Reading an antibody interface with a DUF4258 protein

The starting design is an antibody Fv whose two domains, VH and VL, sit across a helix and the neighboring strands of a bacterial DUF4258 domain-containing protein. All structures and outcomes here are computed, with no affinity measurements behind them.

Target: MTVKVHPHARERMRERGASENQVMKTVETGERFPAKFGRSGFRRNFVFDGVWRGKEYKTKQIEVYGVEEAANFIVISVVVKYF

Starting design: VH: EVQLVESGGGLVQPGGSLRLSCAASGFTFNEGLTNWVRQAPGKGLEWVGDIDIDGEGSTTHYAESVKGRFTISRDDSKNSLYLQMNSLKTEDTAVYYCARNDQDPETGYFYFHGLAPWGQGTTVTVSS VL: DIVMTQTPLSLSVTPGQPASISCKSSQSSDDKWLSLFFNWVLQKPGQSPQRLIFEASKRFSGVPDRFSGSGSGTDFTLKISRVEAEDVGVYYCMQSFEGLTFGQGTKLEIK

Numbering is sequential along each chain. Acidic VH residues face R12 and R16 on the target helix, while the aromatic CDR-H3 loop spreads from target H6 and H8 to F37 and Y65. VL covers target P7 and the strand surface around V67, E69 and I74. Each round is compared with the baseline, the best design so far.

1. What happens with VH E31I in CDR-H1 and VH D54N in CDR-H2? Prediction: the pair is expected to reduce affinity and is dropped. VH E31 forms salt bridges with target R12 and R16, and VH D54 with R16. The variant cannot be placed reliably, so its contacts are unknown, but removing two negative charges beside arginines is a plausible cost.

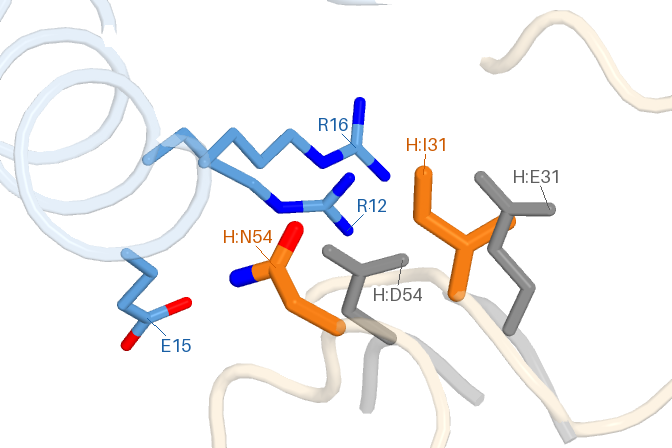
VH E31I and D54N are overlaid on the baseline pose, with old side chains gray, new ones orange, and target R12, E15 and R16 blue. Here and below, any dashes link polar atoms that lie close in one sampled model; only those that persist from model to model count as bonds in the text.

2. How do VH Y109H in CDR-H3 and VL F54S in the framework fare? Prediction: the effect is negative, and the baseline stays. The original rings rest against target Y65 and F37, respectively. Smaller, more polar replacements may weaken that packing, though the modelled complex is too uncertain to show it.

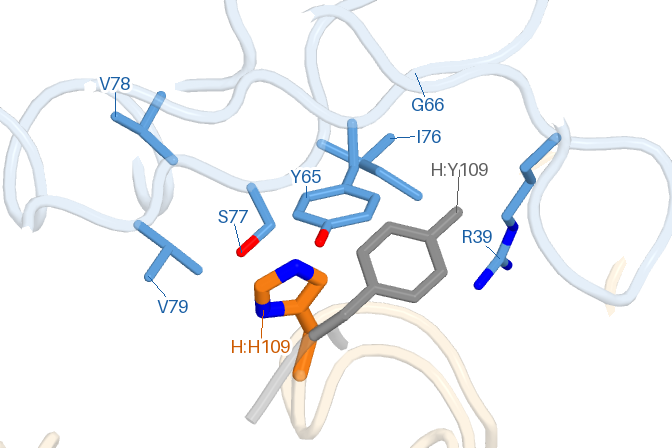
VH Y109H is shown with target R39, Y65, I76 and S77.

3. What about VH L33K in CDR-H1 with VH H113L in CDR-H3? Prediction: they are expected to hurt and are not kept. VH L33 lies against target H8, and VH H113 against target F37. Lysine may bring an unwelcome charge to a packing site, but without a dependable structure or separate trials, neither edit can be blamed.

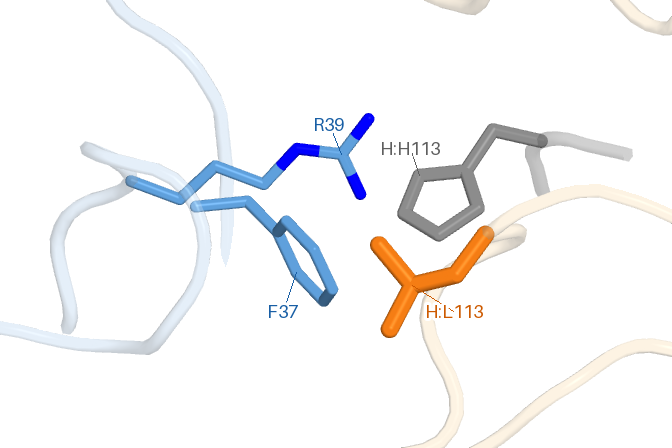
VH H113L is overlaid on the baseline pose near target F37 and R39.

4. What does VH Y109S do alone? Prediction: it is computed to be unfavorable, so tyrosine stays. No trustworthy binding arrangement emerges. Serine probably offers too little nonpolar surface to replace the ring against target Y65.

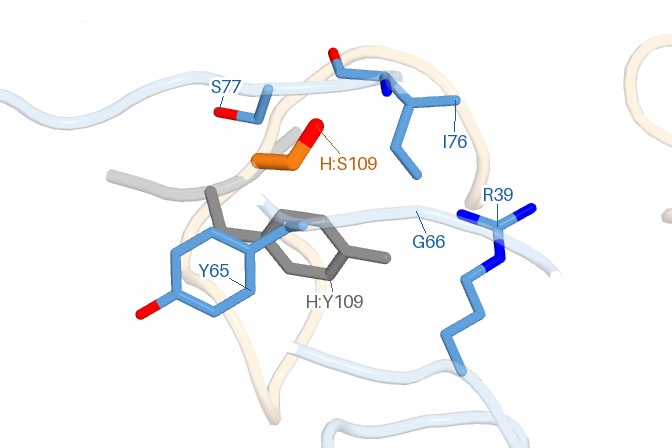
VH Y109S is overlaid on the baseline pose near target Y65, I76 and S77.

5. What follows from VL L36W in CDR-L1 and VL F97W in CDR-L3? Prediction: the pair is expected to enhance affinity and enters the baseline. VL W36 keeps leucine's contacts with target V67 and E69, loses I74 and adds a hydrogen bond to E69. VL W97 retains target H6 and P7 while extending to V5 and I74. Elsewhere, VH D104 gains a salt bridge with target K36, and VH H113 a hydrogen bond to target R39. The broader rings may cover the strands better, but their contributions cannot be separated.

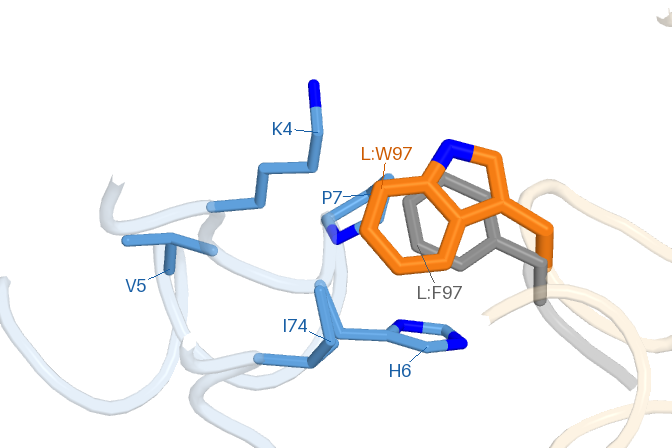
VL F97W is shown with target K4, V5, H6, P7 and I74.

6. How does VH Y109V compare? Prediction: it is expected to help greatly and is carried forward. In this baseline, tyrosine touches target Y65 and S77; valine touches both and I76 too. Neighboring VH F110 gains a backbone hydrogen bond to target S77, although the contacts of VH E31 with target R16 and VH F112 with target I76 lapse. A compact, branched hydrophobic residue seems to let the loop settle against the strand.

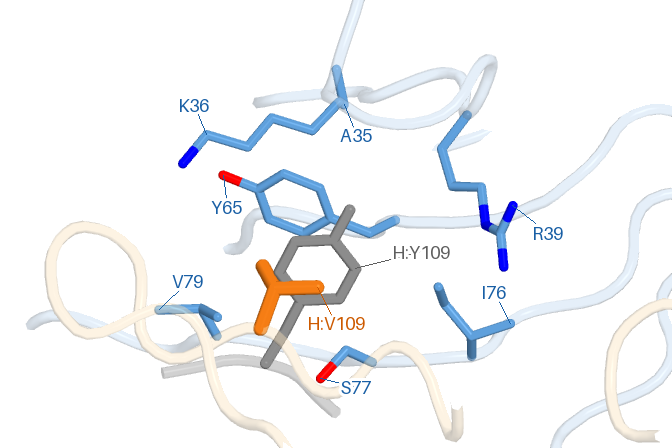
VH Y109V is shown with target R39, Y65, I76 and S77.

7. What comes of VH D54Y with VH V109L? Prediction: the effect is strongly negative, and neither is kept. VH Y54 touches target R12 and E15 but gives up aspartate's salt bridges to R12 and R16. VH L109 meets target R39 and Y65, leaving I76 and S77. Lost charge pairing, a poorer fit for the longer leucine, or both could be responsible.

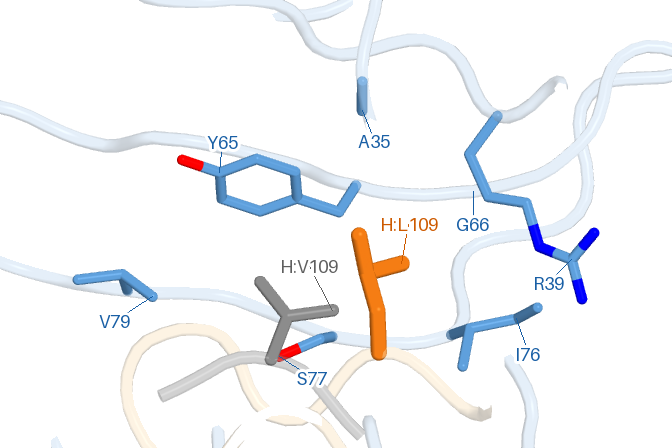
VH V109L is shown with target R39, Y65, I76 and S77.

8. How does the design respond to VH E31D with VH F112L in CDR-H3? Prediction: affinity is expected to fall sharply, so the baseline holds. The shorter acid still pairs with target R12. VH F112 lies against target H6 and H8, whereas leucine trades H8 for I76. VH D52 and F110 also lose target H8, suggesting that the cluster around this histidine matters.

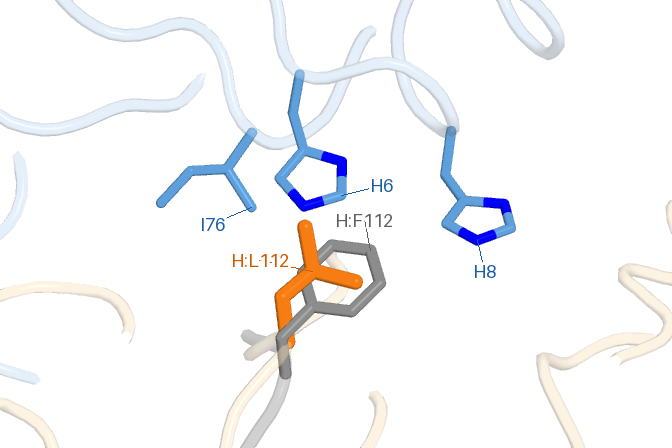
VH F112L is shown with target H6, H8 and I76.

9. What is the effect of VH V109N? Prediction: it is computed to be highly unfavorable, and valine stays. Asparagine keeps target Y65 and S77, even hydrogen bonding to S77, but loses I76. The backbone bond from VH F110 to target S77 also disappears. A new polar contact apparently cannot make up for valine's nonpolar fit.

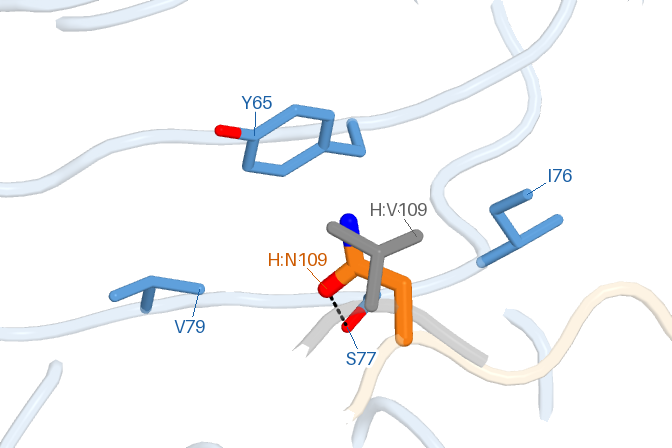
VH V109N is shown with target Y65, I76, S77 and V79.

10. Where do VH L33I and VH F112S lead? Prediction: they are expected to hurt badly and are set aside. Both original residues touch target H8, and the phenylalanine also meets H6. The variant's placement is uncertain. Losing a ring is the bigger chemical change, but the altered branching of isoleucine could contribute.

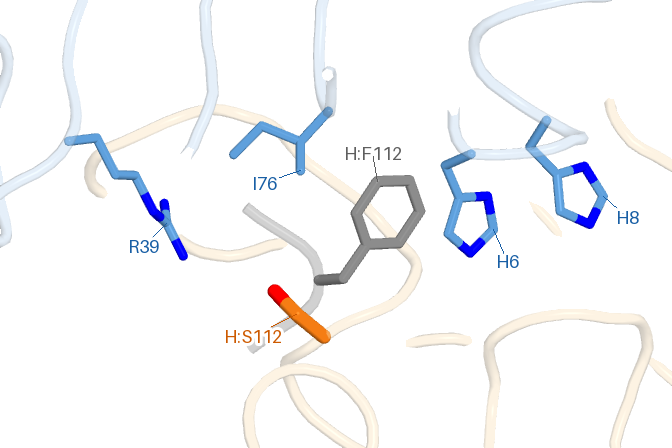
VH F112S is shown with target H6, H8, R39 and I76.

11. What about VH G57W in CDR-H2 with VL S96T in CDR-L3? Prediction: the effect is roughly neutral, and the baseline is retained. Tryptophan reaches target E15 where glycine has no lasting contact, while VH D52 loses its packing against target H8. VL T96 preserves serine's hydrogen bond to target H6, which involves the backbone. Added contact need not improve predicted affinity.

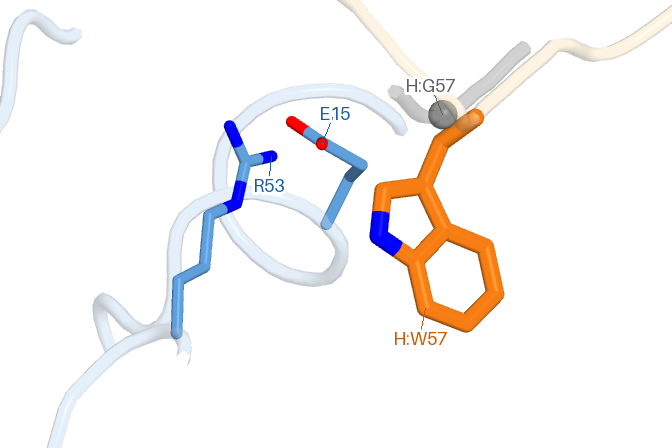
VH G57W is shown with target E15 and R53.

12. How does VH V109D fare? Prediction: it is expected to reduce affinity greatly and is discarded. Aspartate leaves target Y65 and I76, hydrogen bonds to S77 and forms salt bridges with R12 and R16. Meanwhile, VH D54 loses its bridge to target R12, and VH F110 its contact with target H8. The charge appears to draw the loop into another arrangement at the expense of its packing.

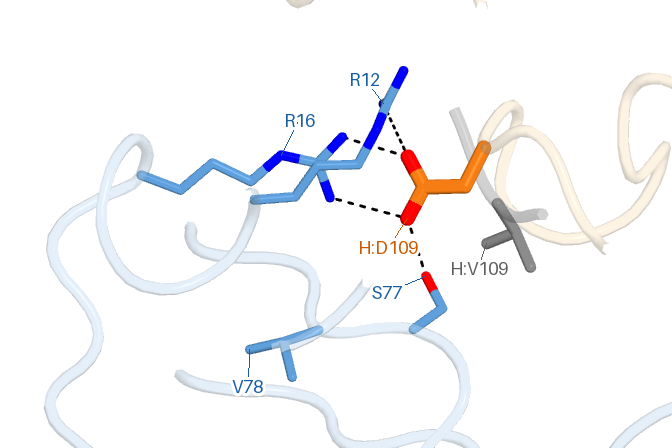
VH V109D is shown near target R12, R16 and S77, with the baseline binder overlaid on the new pose.

13. What do the adjacent CDR-H3 edits VH Y111S and F112Y do? Prediction: they are computed to be very unfavorable and are not adopted. VH Y111 spans target K36, F37, R39 and I76; serine only grazes R39. VH Y112 keeps target H6 and H8 and adds A9, but VH D52 loses its hold on target H8. Removing the broad tyrosine contact is a likely cost, though the neighbor's new hydroxyl may also interfere.

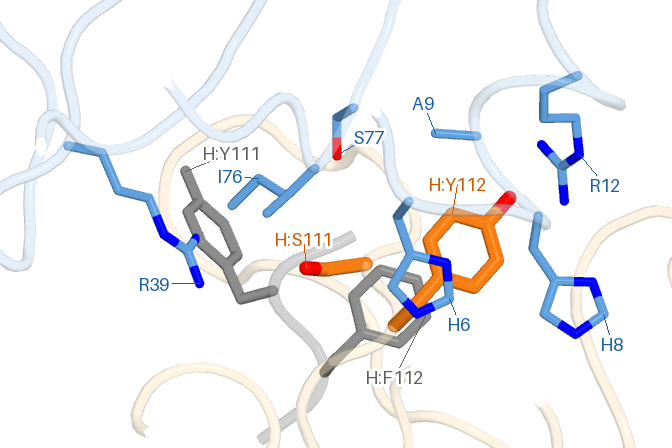
VH Y111S and F112Y are shown with target H6, H8, A9, R39 and I76.

14. What changes with VL W36Y? Prediction: expected affinity is about the same, so tryptophan stays. Tyrosine loses target R39 but preserves the packing against V67 and the hydrogen bond to E69. Both rings carry a hydrogen bond donor, which may let them play similar roles.

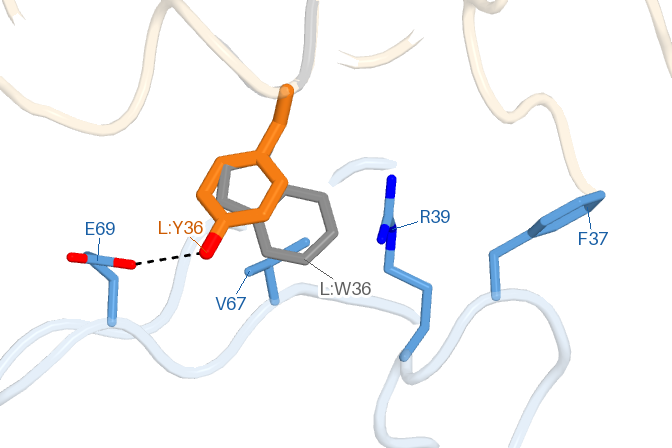
VL W36Y is shown with target F37, R39, V67 and E69.

15. How do VH F112L and VL W36F behave together? Prediction: the effect is strongly negative, leaving the baseline in place. VH L112 keeps target H6 but again loses H8. VL F36 touches target V67 and E69, without the R39 contact or the E69 hydrogen bond. The resemblance to round 8 points toward VH F112L, although neither round isolates it.

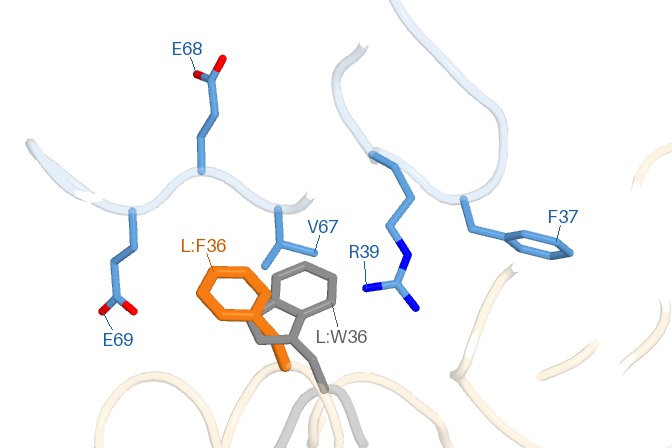
VL W36F is shown with target F37, R39, V67 and E69.

16. What results from VH E56D in CDR-H2 with VH V109R? Prediction: the pair is expected to hurt severely and is dropped. VH E56 has no persistent target partner, whereas VH V109 nestles against target Y65, I76 and S77. The new contacts cannot be modelled with confidence, but long, charged arginine seems a poor match for that site.

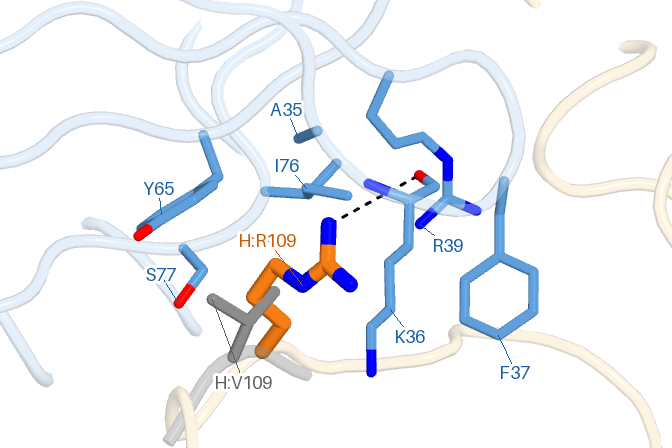
VH V109R is shown with target K36, R39, Y65, I76 and S77.

17. What about VH G55R in CDR-H2 with VH T107M in CDR-H3? Prediction: they are computed to be highly unfavorable, and neither is retained. VH position 55 makes no stable target contact before or after. Methionine packs against target Y65, where threonine only brushes Y65 and V79, and VH H61 loses its hydrogen bond to target E11. These modest changes do not explain so large an effect.

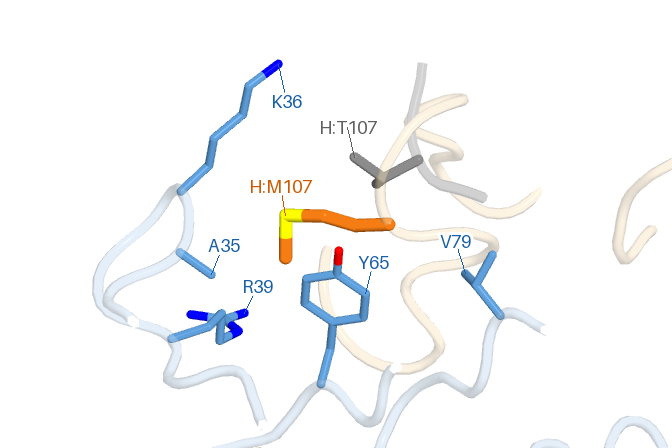
VH T107M is shown near target Y65 and V79, with the baseline binder overlaid on the new pose.

18. What happens with VL K32S and VL W36L, both in CDR-L1? Prediction: the effect is positive, and both are kept. Serine hydrogen bonds to target E69, which lysine scarcely reaches. Leucine, the starting residue at VL 36, keeps target V67 but gives up R39 and the bond to E69. Elsewhere, VL F54 gains packing against target F37, and VL W97 loses its backbone bond to target H6. Serine may take over the polar role of the departing tryptophan, though the credit belongs to the pair.

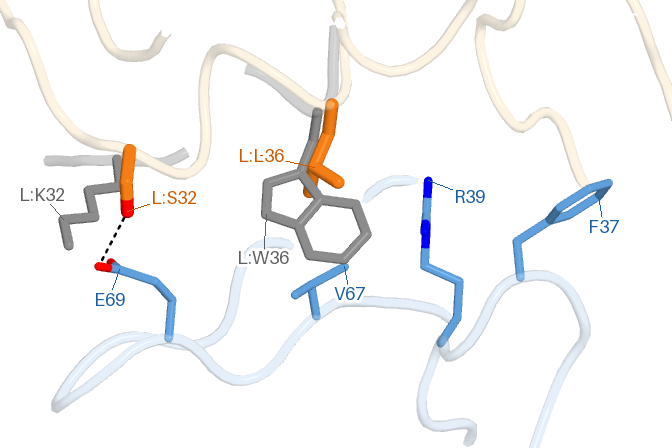
VL K32S and W36L are shown with target F37, R39, V67 and E69.

The round 18 design ranks best overall. It differs from the start by VH Y109V, VL K32S and VL F97W, has a confidently modelled interface and is predicted to bind far better.

Final design: VH: EVQLVESGGGLVQPGGSLRLSCAASGFTFNEGLTNWVRQAPGKGLEWVGDIDIDGEGSTTHYAESVKGRFTISRDDSKNSLYLQMNSLKTEDTAVYYCARNDQDPETGVFYFHGLAPWGQGTTVTVSS VL: DIVMTQTPLSLSVTPGQPASISCKSSQSSDDSWLSLFFNWVLQKPGQSPQRLIFEASKRFSGVPDRFSGSGSGTDFTLKISRVEAEDVGVYYCMQSWEGLTFGQGTKLEIK

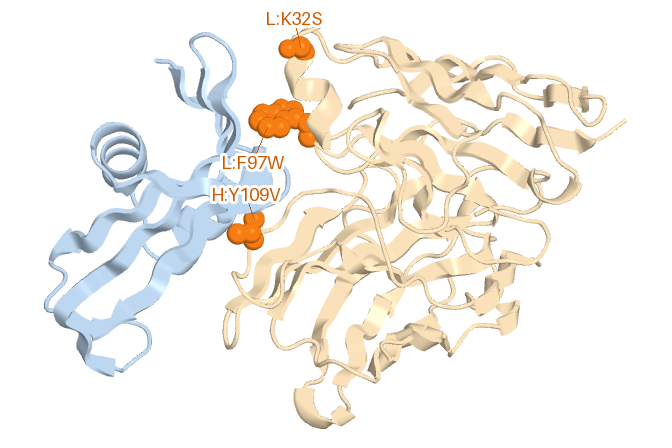
The final complex shows the target in pale blue and the binder in pale orange, with side chains that differ from the start as orange spheres.

What does this target want from a binder? Most clearly, the predictions favor a compact hydrophobic residue at VH 109, against target Y65 and S77, with the neighboring backbone bonded to S77. Single edits put valine well ahead of tyrosine, asparagine and aspartate, and serine behind tyrosine.

Paired edits give less direct support for the rest. In VH, the predictions favor F112 and L33 around target H8, a broad ring at 111 across target K36, F37, R39 and I76, and acids at 31 and 54 facing target R12 and R16. In VL, they favor designs with tryptophan at 97 over target V5, H6, P7 and I74, a nonpolar surface at 36 against target V67, and a hydrogen bond donor at 32 or 36 for target E69.

The predictions argue against removing those VH acids, disturbing the packing around target H8, or trading the nonpolar fit at VH 109 for extra hydrogen bonds or salt bridges.